User: The target is a cupin domain-containing protein from Alphaproteobacteria.

Target sequence: MPKVSQRFDPQSVDWRHAIDASDPSFLIDYEYSLLGYDLETGRLDMMLRFGSNGGHCQRHRHIASTVTLVIEGEQHIDEIQPDGSIRSTVRKKGDYAFAEADALPHNERGGPDGGTVVLAISTPDGRLFEYFDADMNSVRILTIADYVDAWGSGSVPGALGQSRASAA

Starting nanobody, numbered sequentially along the chain: EVQLVESGGGLVQTGGSLRLSCTASGSISDFFFMGWYRQVPGTQYELVAGILSVGITFYEDSVKGRFTISRDNAKNTLYLQMNSLKPEDTGMYYCAGFSPLEGRMSWGQGTQVTVSS

Backbone model:
């Protein structure tokens, strides 16, 4: 089972770092912490932490319904619309958002002082996120079990290859 | 729809203590998140303290070490123990909770806390 703190203290929570700096124009740089899960009911609770350097998550959409609560800093979100345009949203400390299942693809990053968010995810079939490459091809679907396995092995789930070659 | 009702506010001197309670009309075990927000008139709401269903608590920096959030699922009640109160803690305090079943945040009516110097 993941380590759970009775009082939030970012130095007492186990964090795993997801980073892919192979393309400076698309910096993947964030941390996650698995807070809890229930495979029978299809629940996963986790935290994400972003710095202030523009590092973001890999482009993905939420297959599962998700509640997001901002507990430190800001969450900056760029959502890709069906027509290819970008809708940008900023959520501040204390804001929450509910996203229904099958959300549009997005990236998220921290604000000027970073950002920490808590995710509560409900997914009856266990599927969480669908990840996309730069051309918007689906490359991977992650499940609760994938997150549990990655956490237990000390690795990072759902990342595209960490060593993508950059064009010279 | 779950109703939330706050109690325990009042007038207290600087350095004093208060315990706020928030009682729900239904089970709070279904809430992913419960918390206390506060507002001084003419300002935005500030998240003071929160607790997740998994038991993780978090606090606004200005209240850390002085305030303690807790919940009793058997009594459907959320608490905020407020110690070492300061005049800047004065405001209307609201209990809030989010249940995935309702798909929105539920809010109480608020309870006034006034800290005199």
């Amino acid at each position: 089972m993941p380590k759970v703190s009775q009082r939030f203290d970012p130095q007492s929570v186990d964090w795993r770092h997801a980073i892919d700096a192979s393309d400076p124009s698309f910096l993947i740089d964030y941390e996650y912490s698995l807070l809890g899960y229930d495979l029978e009911t299809g629940r996963l609770d986790m935290m994400l932490r972003f710095g202030s350097n523009g590092g973001h998550c890999q482009r993905h959409r939420h297959i599962a319904s998700t509640v997001t609560l901002v507990i430190e800093g800001e969450q900056h979100i760029d959502e890709i619309q069906p027509d290819g345009s970008i809708r940008s949203t900023v959520r501040k400390k204390g804001d929450y958002a509910f996203a229904e299942a099958d959300a549009l693809p997005h990236n998220e990053r921290g604000g000027p002082d970073g950002g920490t968010v808590v995710l509560a995810i409900s997914t009856p079939d266990g599927r969480l996120f669908e990840y996309f490459d730069a051309d918007m091809n689906s490359v991977r679907i992650l499940t609760i079990a994938d997150y549990v396995d990655a956490w237990g092995s000390g690795s990072v789930p759902g990342a595209l290859g960490q060593s993508r070659a950059s064009a010279a | 729809e779950v109703q939330l009702v706050e109690s325990g506010g009042g007038l207290v001197q600087t350095g004093g203590s208060l315990r706020l309670s928030c009682t729900a009309s239904g089970s709070i075990s279904d809430f992913f998140f419960m918390g206390w927000y506060r507002q001084v008139p003419g300002t935005q709401y500030e998240l003071v303290a929160g607790i997740l269903s998994v038991g993780i608590t978090f606090y606004e920096d200005s209240v850390k070490g002085r305030f303690t959030i807790s919940r009793d699922n058997a009594k459907n009640t959320l608490y905020l123990q407020m110690n070492s109160l300061k005049p800047e803690d004065t405001g209307m305090y609201y209990c809030a909770g989010f249940s995935p079943l309702e798909g929105r945040m539920s809010w109480g009516q608020g309870t006034q806390v006034t800290v005199s110097s």

Advisor: All the structures and binding effects discussed here are computed predictions, not laboratory measurements.

User: Round 1 is F58R, in the binder's CDR2. F58 rests against target F8, L69 and I71. What happens?

Advisor: It is predicted to be harmful, and the model cannot place the binder reliably. Those three target side chains are nonpolar, so they probably suit a phenyl ring better than a charged group.

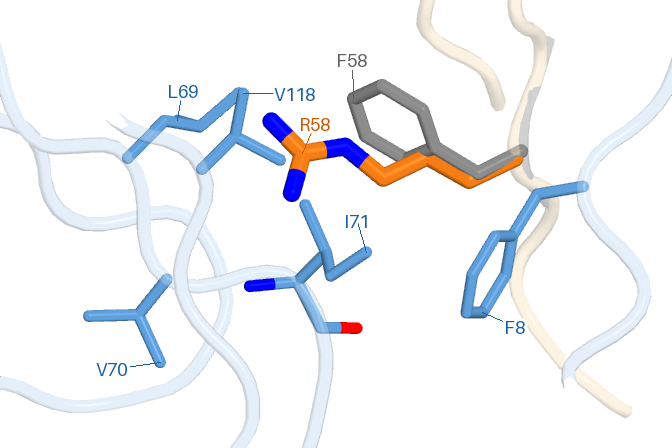
F58R overlaid on the earlier pose near target F8, L69 and I71, with the old side chain gray, the new one orange and target residues blue. In every panel, a dashed line is a polar contact in that particular model; the description keeps to bonds found in a majority of the models.

User: What about L52M+F58N+Y59L, all in CDR2? L52 touches target V118, F58 has the same three partners, and Y59 grazes target R7.

Advisor: The set underperforms the starting design in silico, with no dependable pose. A small, polar asparagine may cover the hydrophobic patch poorly, though any of the three could be responsible.

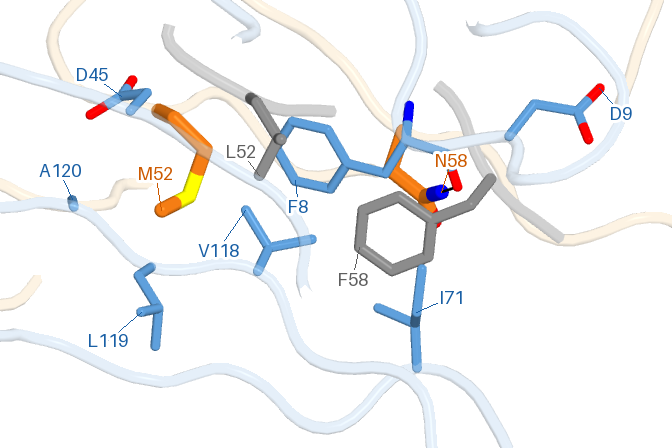
L52M and F58N, with target F8, I71 and V118.

User: And Y59V alone, replacing the ring that brushes target R7?

Advisor: This is expected to hurt, and the binder's placement becomes uncertain. So faint a contact does not explain the result.

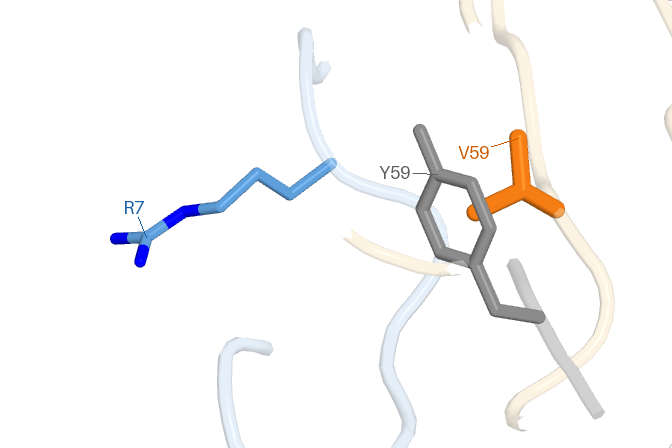
Y59V beside target R7.

User: Round 4 is L52F+I56L+Y59G. L52 meets target V118, I56 meets target F8 and L35, and Y59 skims target R7.

Advisor: The combination is predicted to be deleterious and yields no reliable pose. Glycine could loosen CDR2, or the other two could fit poorly, but their effects cannot be separated.

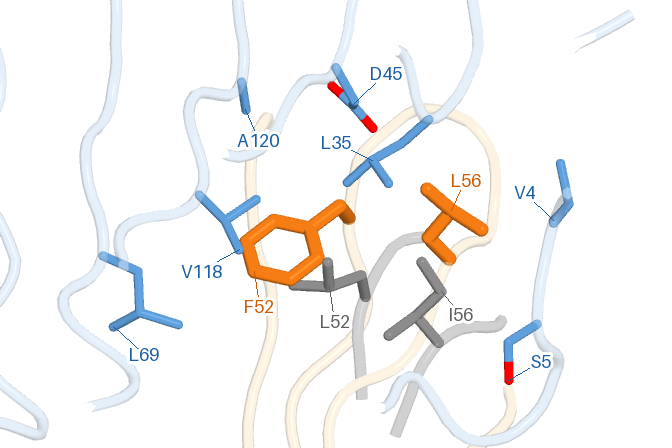
I56L and L52F, with target L35, L69 and V118.

User: Next is F32W+I56Y+G103R. F32 in CDR1 touches target V67 and A120, I56 touches target F8 and L35, and G103 in CDR3 grazes target F98.

Advisor: The modelled interface improves greatly, making this the best design so far. W32 contacts target M1, V67, L69, V118, L119 and A120, and hydrogen-bonds to target D45. Y56 reaches target P10, V13 and M47, while R103 lies against target F98 and forms a salt bridge with target E100.

The pose shifts too. Binder V54 gains target L35, and binder P100 gains target M1. Binder T57 loses its backbone hydrogen bond to target F8, binder F58 also leaves F8, and the two chains' F98 residues separate.

Tryptophan offers a broad nonpolar face and an NH donor, which plausibly suits a hydrophobic patch beside an aspartate. Still, the credit belongs to the three substitutions together.

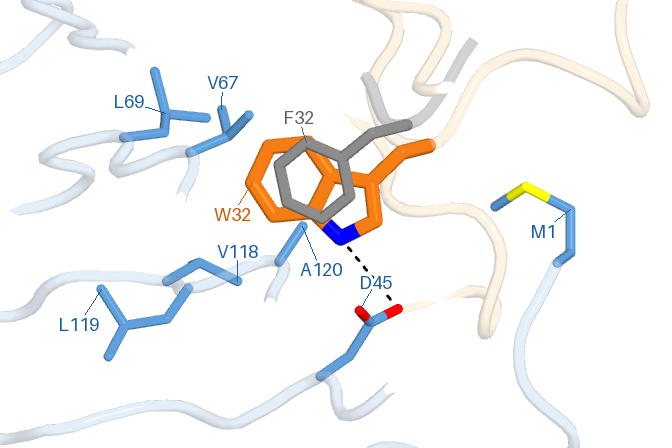
F32W among target D45, V67, L69, V118 and A120.

User: On that design, what does S29N+F58Y+P100E do? Binder S29 brushes target M1, P100 rests on it, and F58 touches target I71.

Advisor: It underperforms badly in silico, without a trustworthy pose. Polar groups replace nonpolar contacts at 58 and 100, which may be costly, but neither change is isolated here.

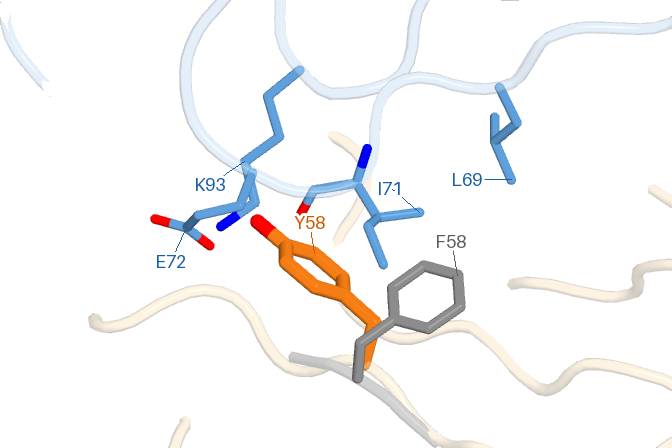
F58Y overlaid on the earlier pose, near target L69, I71 and E72.

User: Round 7 is D30N+T57I+P100L. Binder D30 grazes target M1, T57 has no consistent partner, and P100 lies against M1.

Advisor: This is predicted to be beneficial and becomes the best design so far. L100 settles against target V67 and A120, while N30 and I57 make no lasting target contact. Leucine covering more of the hydrophobic strand surface is a plausible reason, although the other two may contribute indirectly.

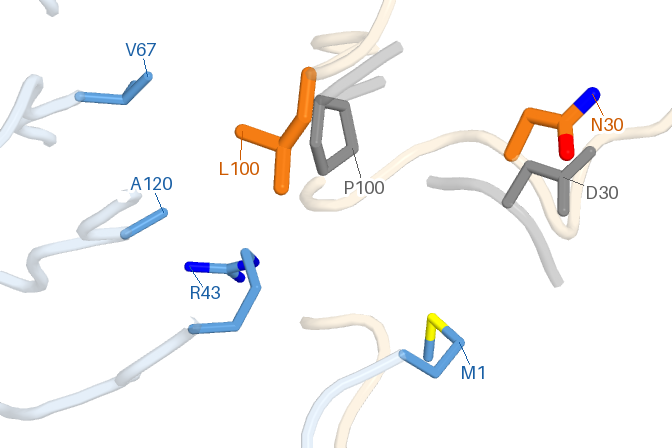
P100L and D30N, with target M1, V67 and A120.

User: What about F58Y by itself? The binder's phenylalanine still touches target I71.

Advisor: The modelled interface deteriorates sharply. Y58 keeps the I71 contact, but the pose moves. Only a hydroxyl is added, so this spot probably has little tolerance for polar groups, consistent with the arginine and asparagine variants.

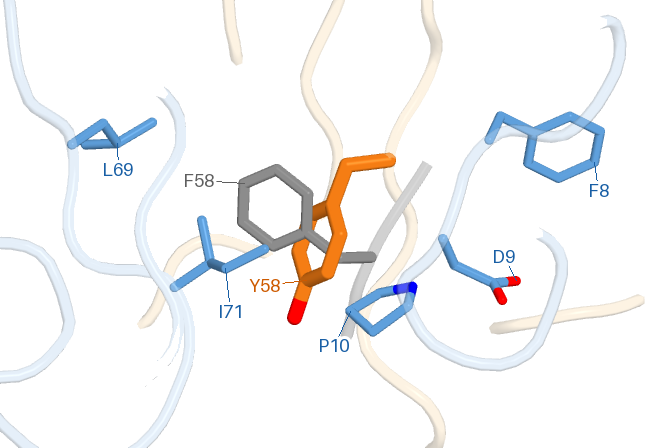
F58Y near target F8, L69 and I71.

User: Then comes Y56F. In the current model, binder Y56 touches target F8, V13 and M47.

Advisor: It is predicted to be neutral, so Y56 stays. F56 contacts target P10, V13 and M47, suggesting that the ring does the work and the hydroxyl adds little.

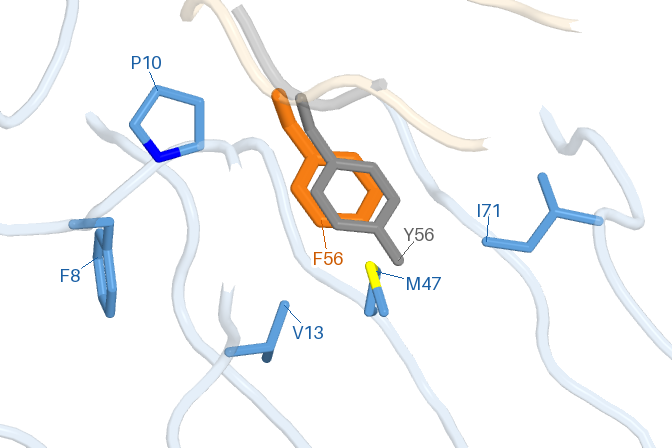
Y56F with target F8, P10, V13 and M47.

User: Round 10 is V54I+Y56R+L100P. Binder V54 meets target V4, Y56 meets target F8, V13 and M47, and L100 meets target V67 and A120.

Advisor: This is expected to hurt a great deal, and no credible pose emerges. Arginine brings charge to a nonpolar patch, and restoring proline likely gives up leucine's contacts. Either could matter, as could the bulkier residue at 54.

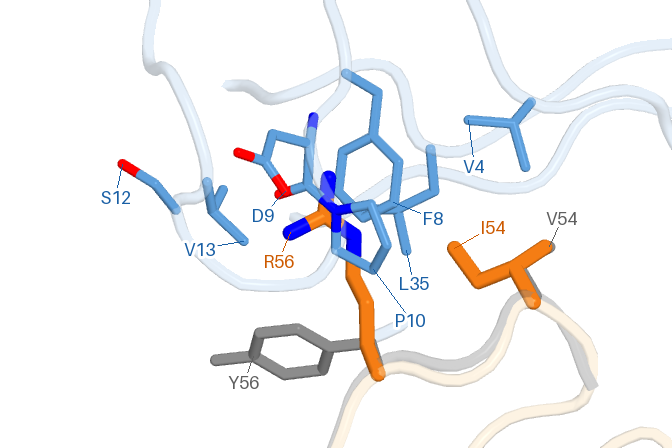
Y56R and V54I overlaid on the earlier pose, near target V4, F8, P10 and V13.

User: How does W32Y+R103V+M105F fare? W32 hydrogen-bonds to target D45 and touches V67, L69, V118 and A120. R103 contacts target F98 and pairs with E100, and M105 rests on target Y96.

Advisor: It is predicted to be very harmful, leaving the binding pose unresolved. Tyrosine may not reproduce the indole's fit, and valine cannot form a salt bridge, but the blame cannot be divided among the three.

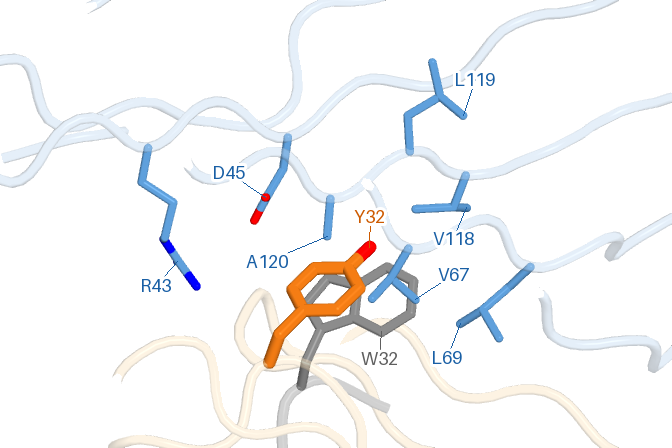
W32Y among target D45, V67, L69 and V118.

User: And W32Y+S53W+V54Y? W32 has those same partners, while binder S53 touches target M1 and V54 touches target V4.

Advisor: This also underperforms by a wide margin in silico, with no reliable placement. Two large rings may crowd the target's N-terminus. W32Y appears in both this round and the previous one, which casts suspicion on it without isolating it.

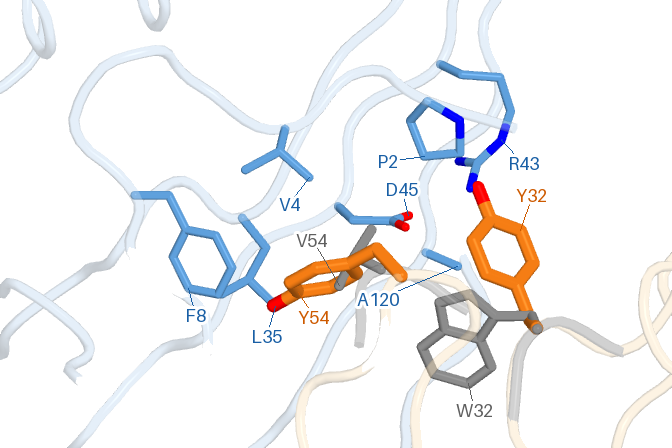
W32Y and V54Y overlaid on the earlier pose, near target V4, F8, L35 and D45.

User: Round 13 is F98I, in the binder's CDR3. The old ring touches target V67 and Y96.

Advisor: It is predicted to be helpful and is carried forward as the best design so far. I98 keeps target V67 and trades Y96 for target F98. Binder W32 regains target L119, and R103 hydrogen-bonds to the backbone of target A99. The smaller side chain may let its neighbours settle closer.

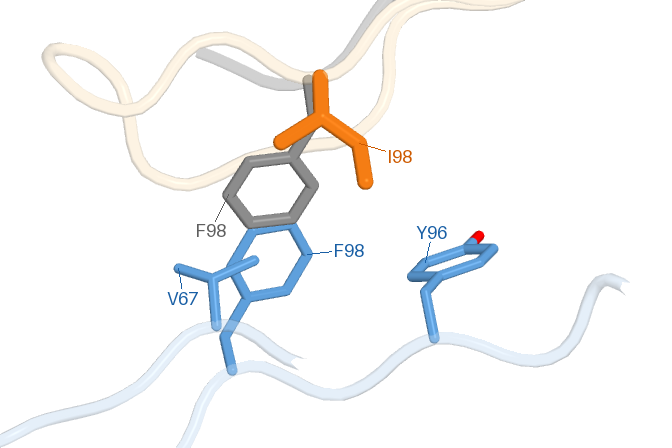
F98I with target V67, Y96 and F98.

User: What of F33L+Y56W+I98L? Binder F33 touches target L69, Y56 now touches target P10, V13 and M47, and I98 touches target V67 and F98.

Advisor: The modelled interface deteriorates substantially. Yet all three positions keep their partners, with W56 adding target F8 and L98 adding target Y96. Only binder V54's contact with target L35 is lost. The contacts do not explain so large a drop, and touching more residues need not mean fitting better.

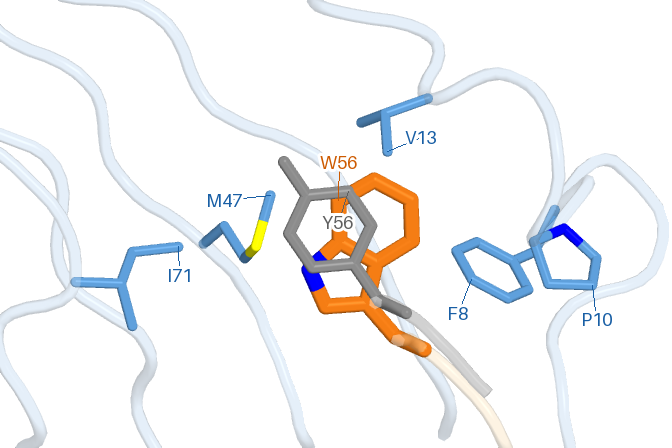
Y56W with target F8, P10, V13 and M47.

User: Round 15 is L52Y. The binder's leucine lies against target V118.

Advisor: This is predicted to be strongly deleterious. Y52 still reaches V118, but binder V54 loses target L35 and binder I98 loses target V67. The larger ring probably disturbs the surrounding fit. The earlier methionine and phenylalanine variants agree with a preference for leucine, though both carried other substitutions.

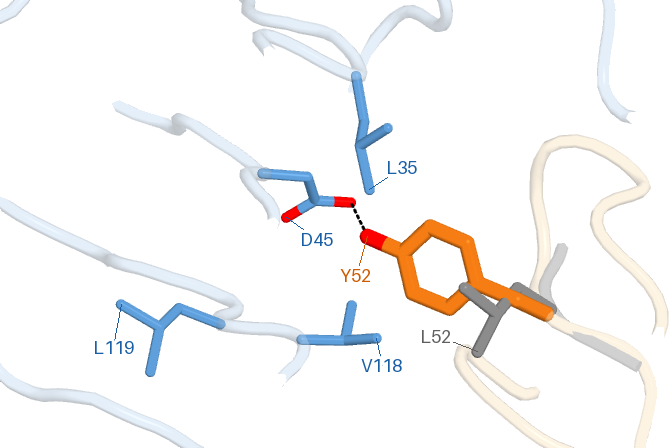
L52Y near target L35, D45 and V118.

User: Which design is best overall?

Advisor: The round 13 design, carrying D30N+F32W+I56Y+T57I+F98I+P100L+G103R. It far outperforms the start in silico, and its interface is predicted with confidence.

Its sequence is: EVQLVESGGGLVQTGGSLRLSCTASGSISNFWFMGWYRQVPGTQYELVAGILSVGYIFYEDSVKGRFTISRDNAKNTLYLQMNSLKPEDTGMYYCAGISLLERRMSWGQGTQVTVSS

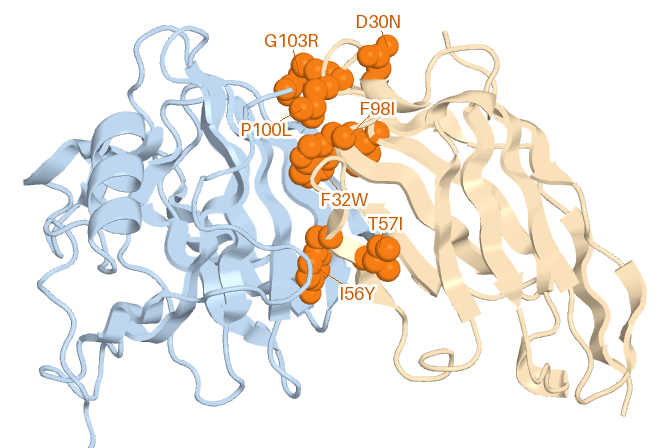
The final complex, with the target pale blue, the binder pale orange and side chains that differ from the start as orange spheres.

User: What does this target want from a binder?

Advisor: The predictions favor well-fitted hydrophobic side chains across its strands, with a few polar anchors. Binder W32 covers target V67, L69, V118, L119 and A120 while hydrogen-bonding to D45. Around it, binder F33 meets target L69, L52 meets V118, and the aliphatic I98 and L100 share V67.

In CDR2, the models favor phenylalanine at 58 against target I71, and tyrosine or phenylalanine at 56 against target P10, V13 and M47. The compact binder V54 touches target V4, F8 and L35.

Toward the edges, binder R103 lies on target F98 and bonds to the A99 backbone, and M105 covers target Y96. In the framework, binder Y37 hydrogen-bonds to the backbone of target G94, L47 touches target K93 and G94, and E60 forms a salt bridge with K93. Binder D61 sits near the like-charged target E72, a possible repulsion that remains untested.

The clearest things to avoid, according to the predictions, are a charge or even a hydroxyl at binder 58, tyrosine at 52, and valine in place of Y59. Tyrosine at 32, arginine or tryptophan at 56, and bulky rings at 53 and 54 also look unfavorable, but that evidence comes only from combined substitutions.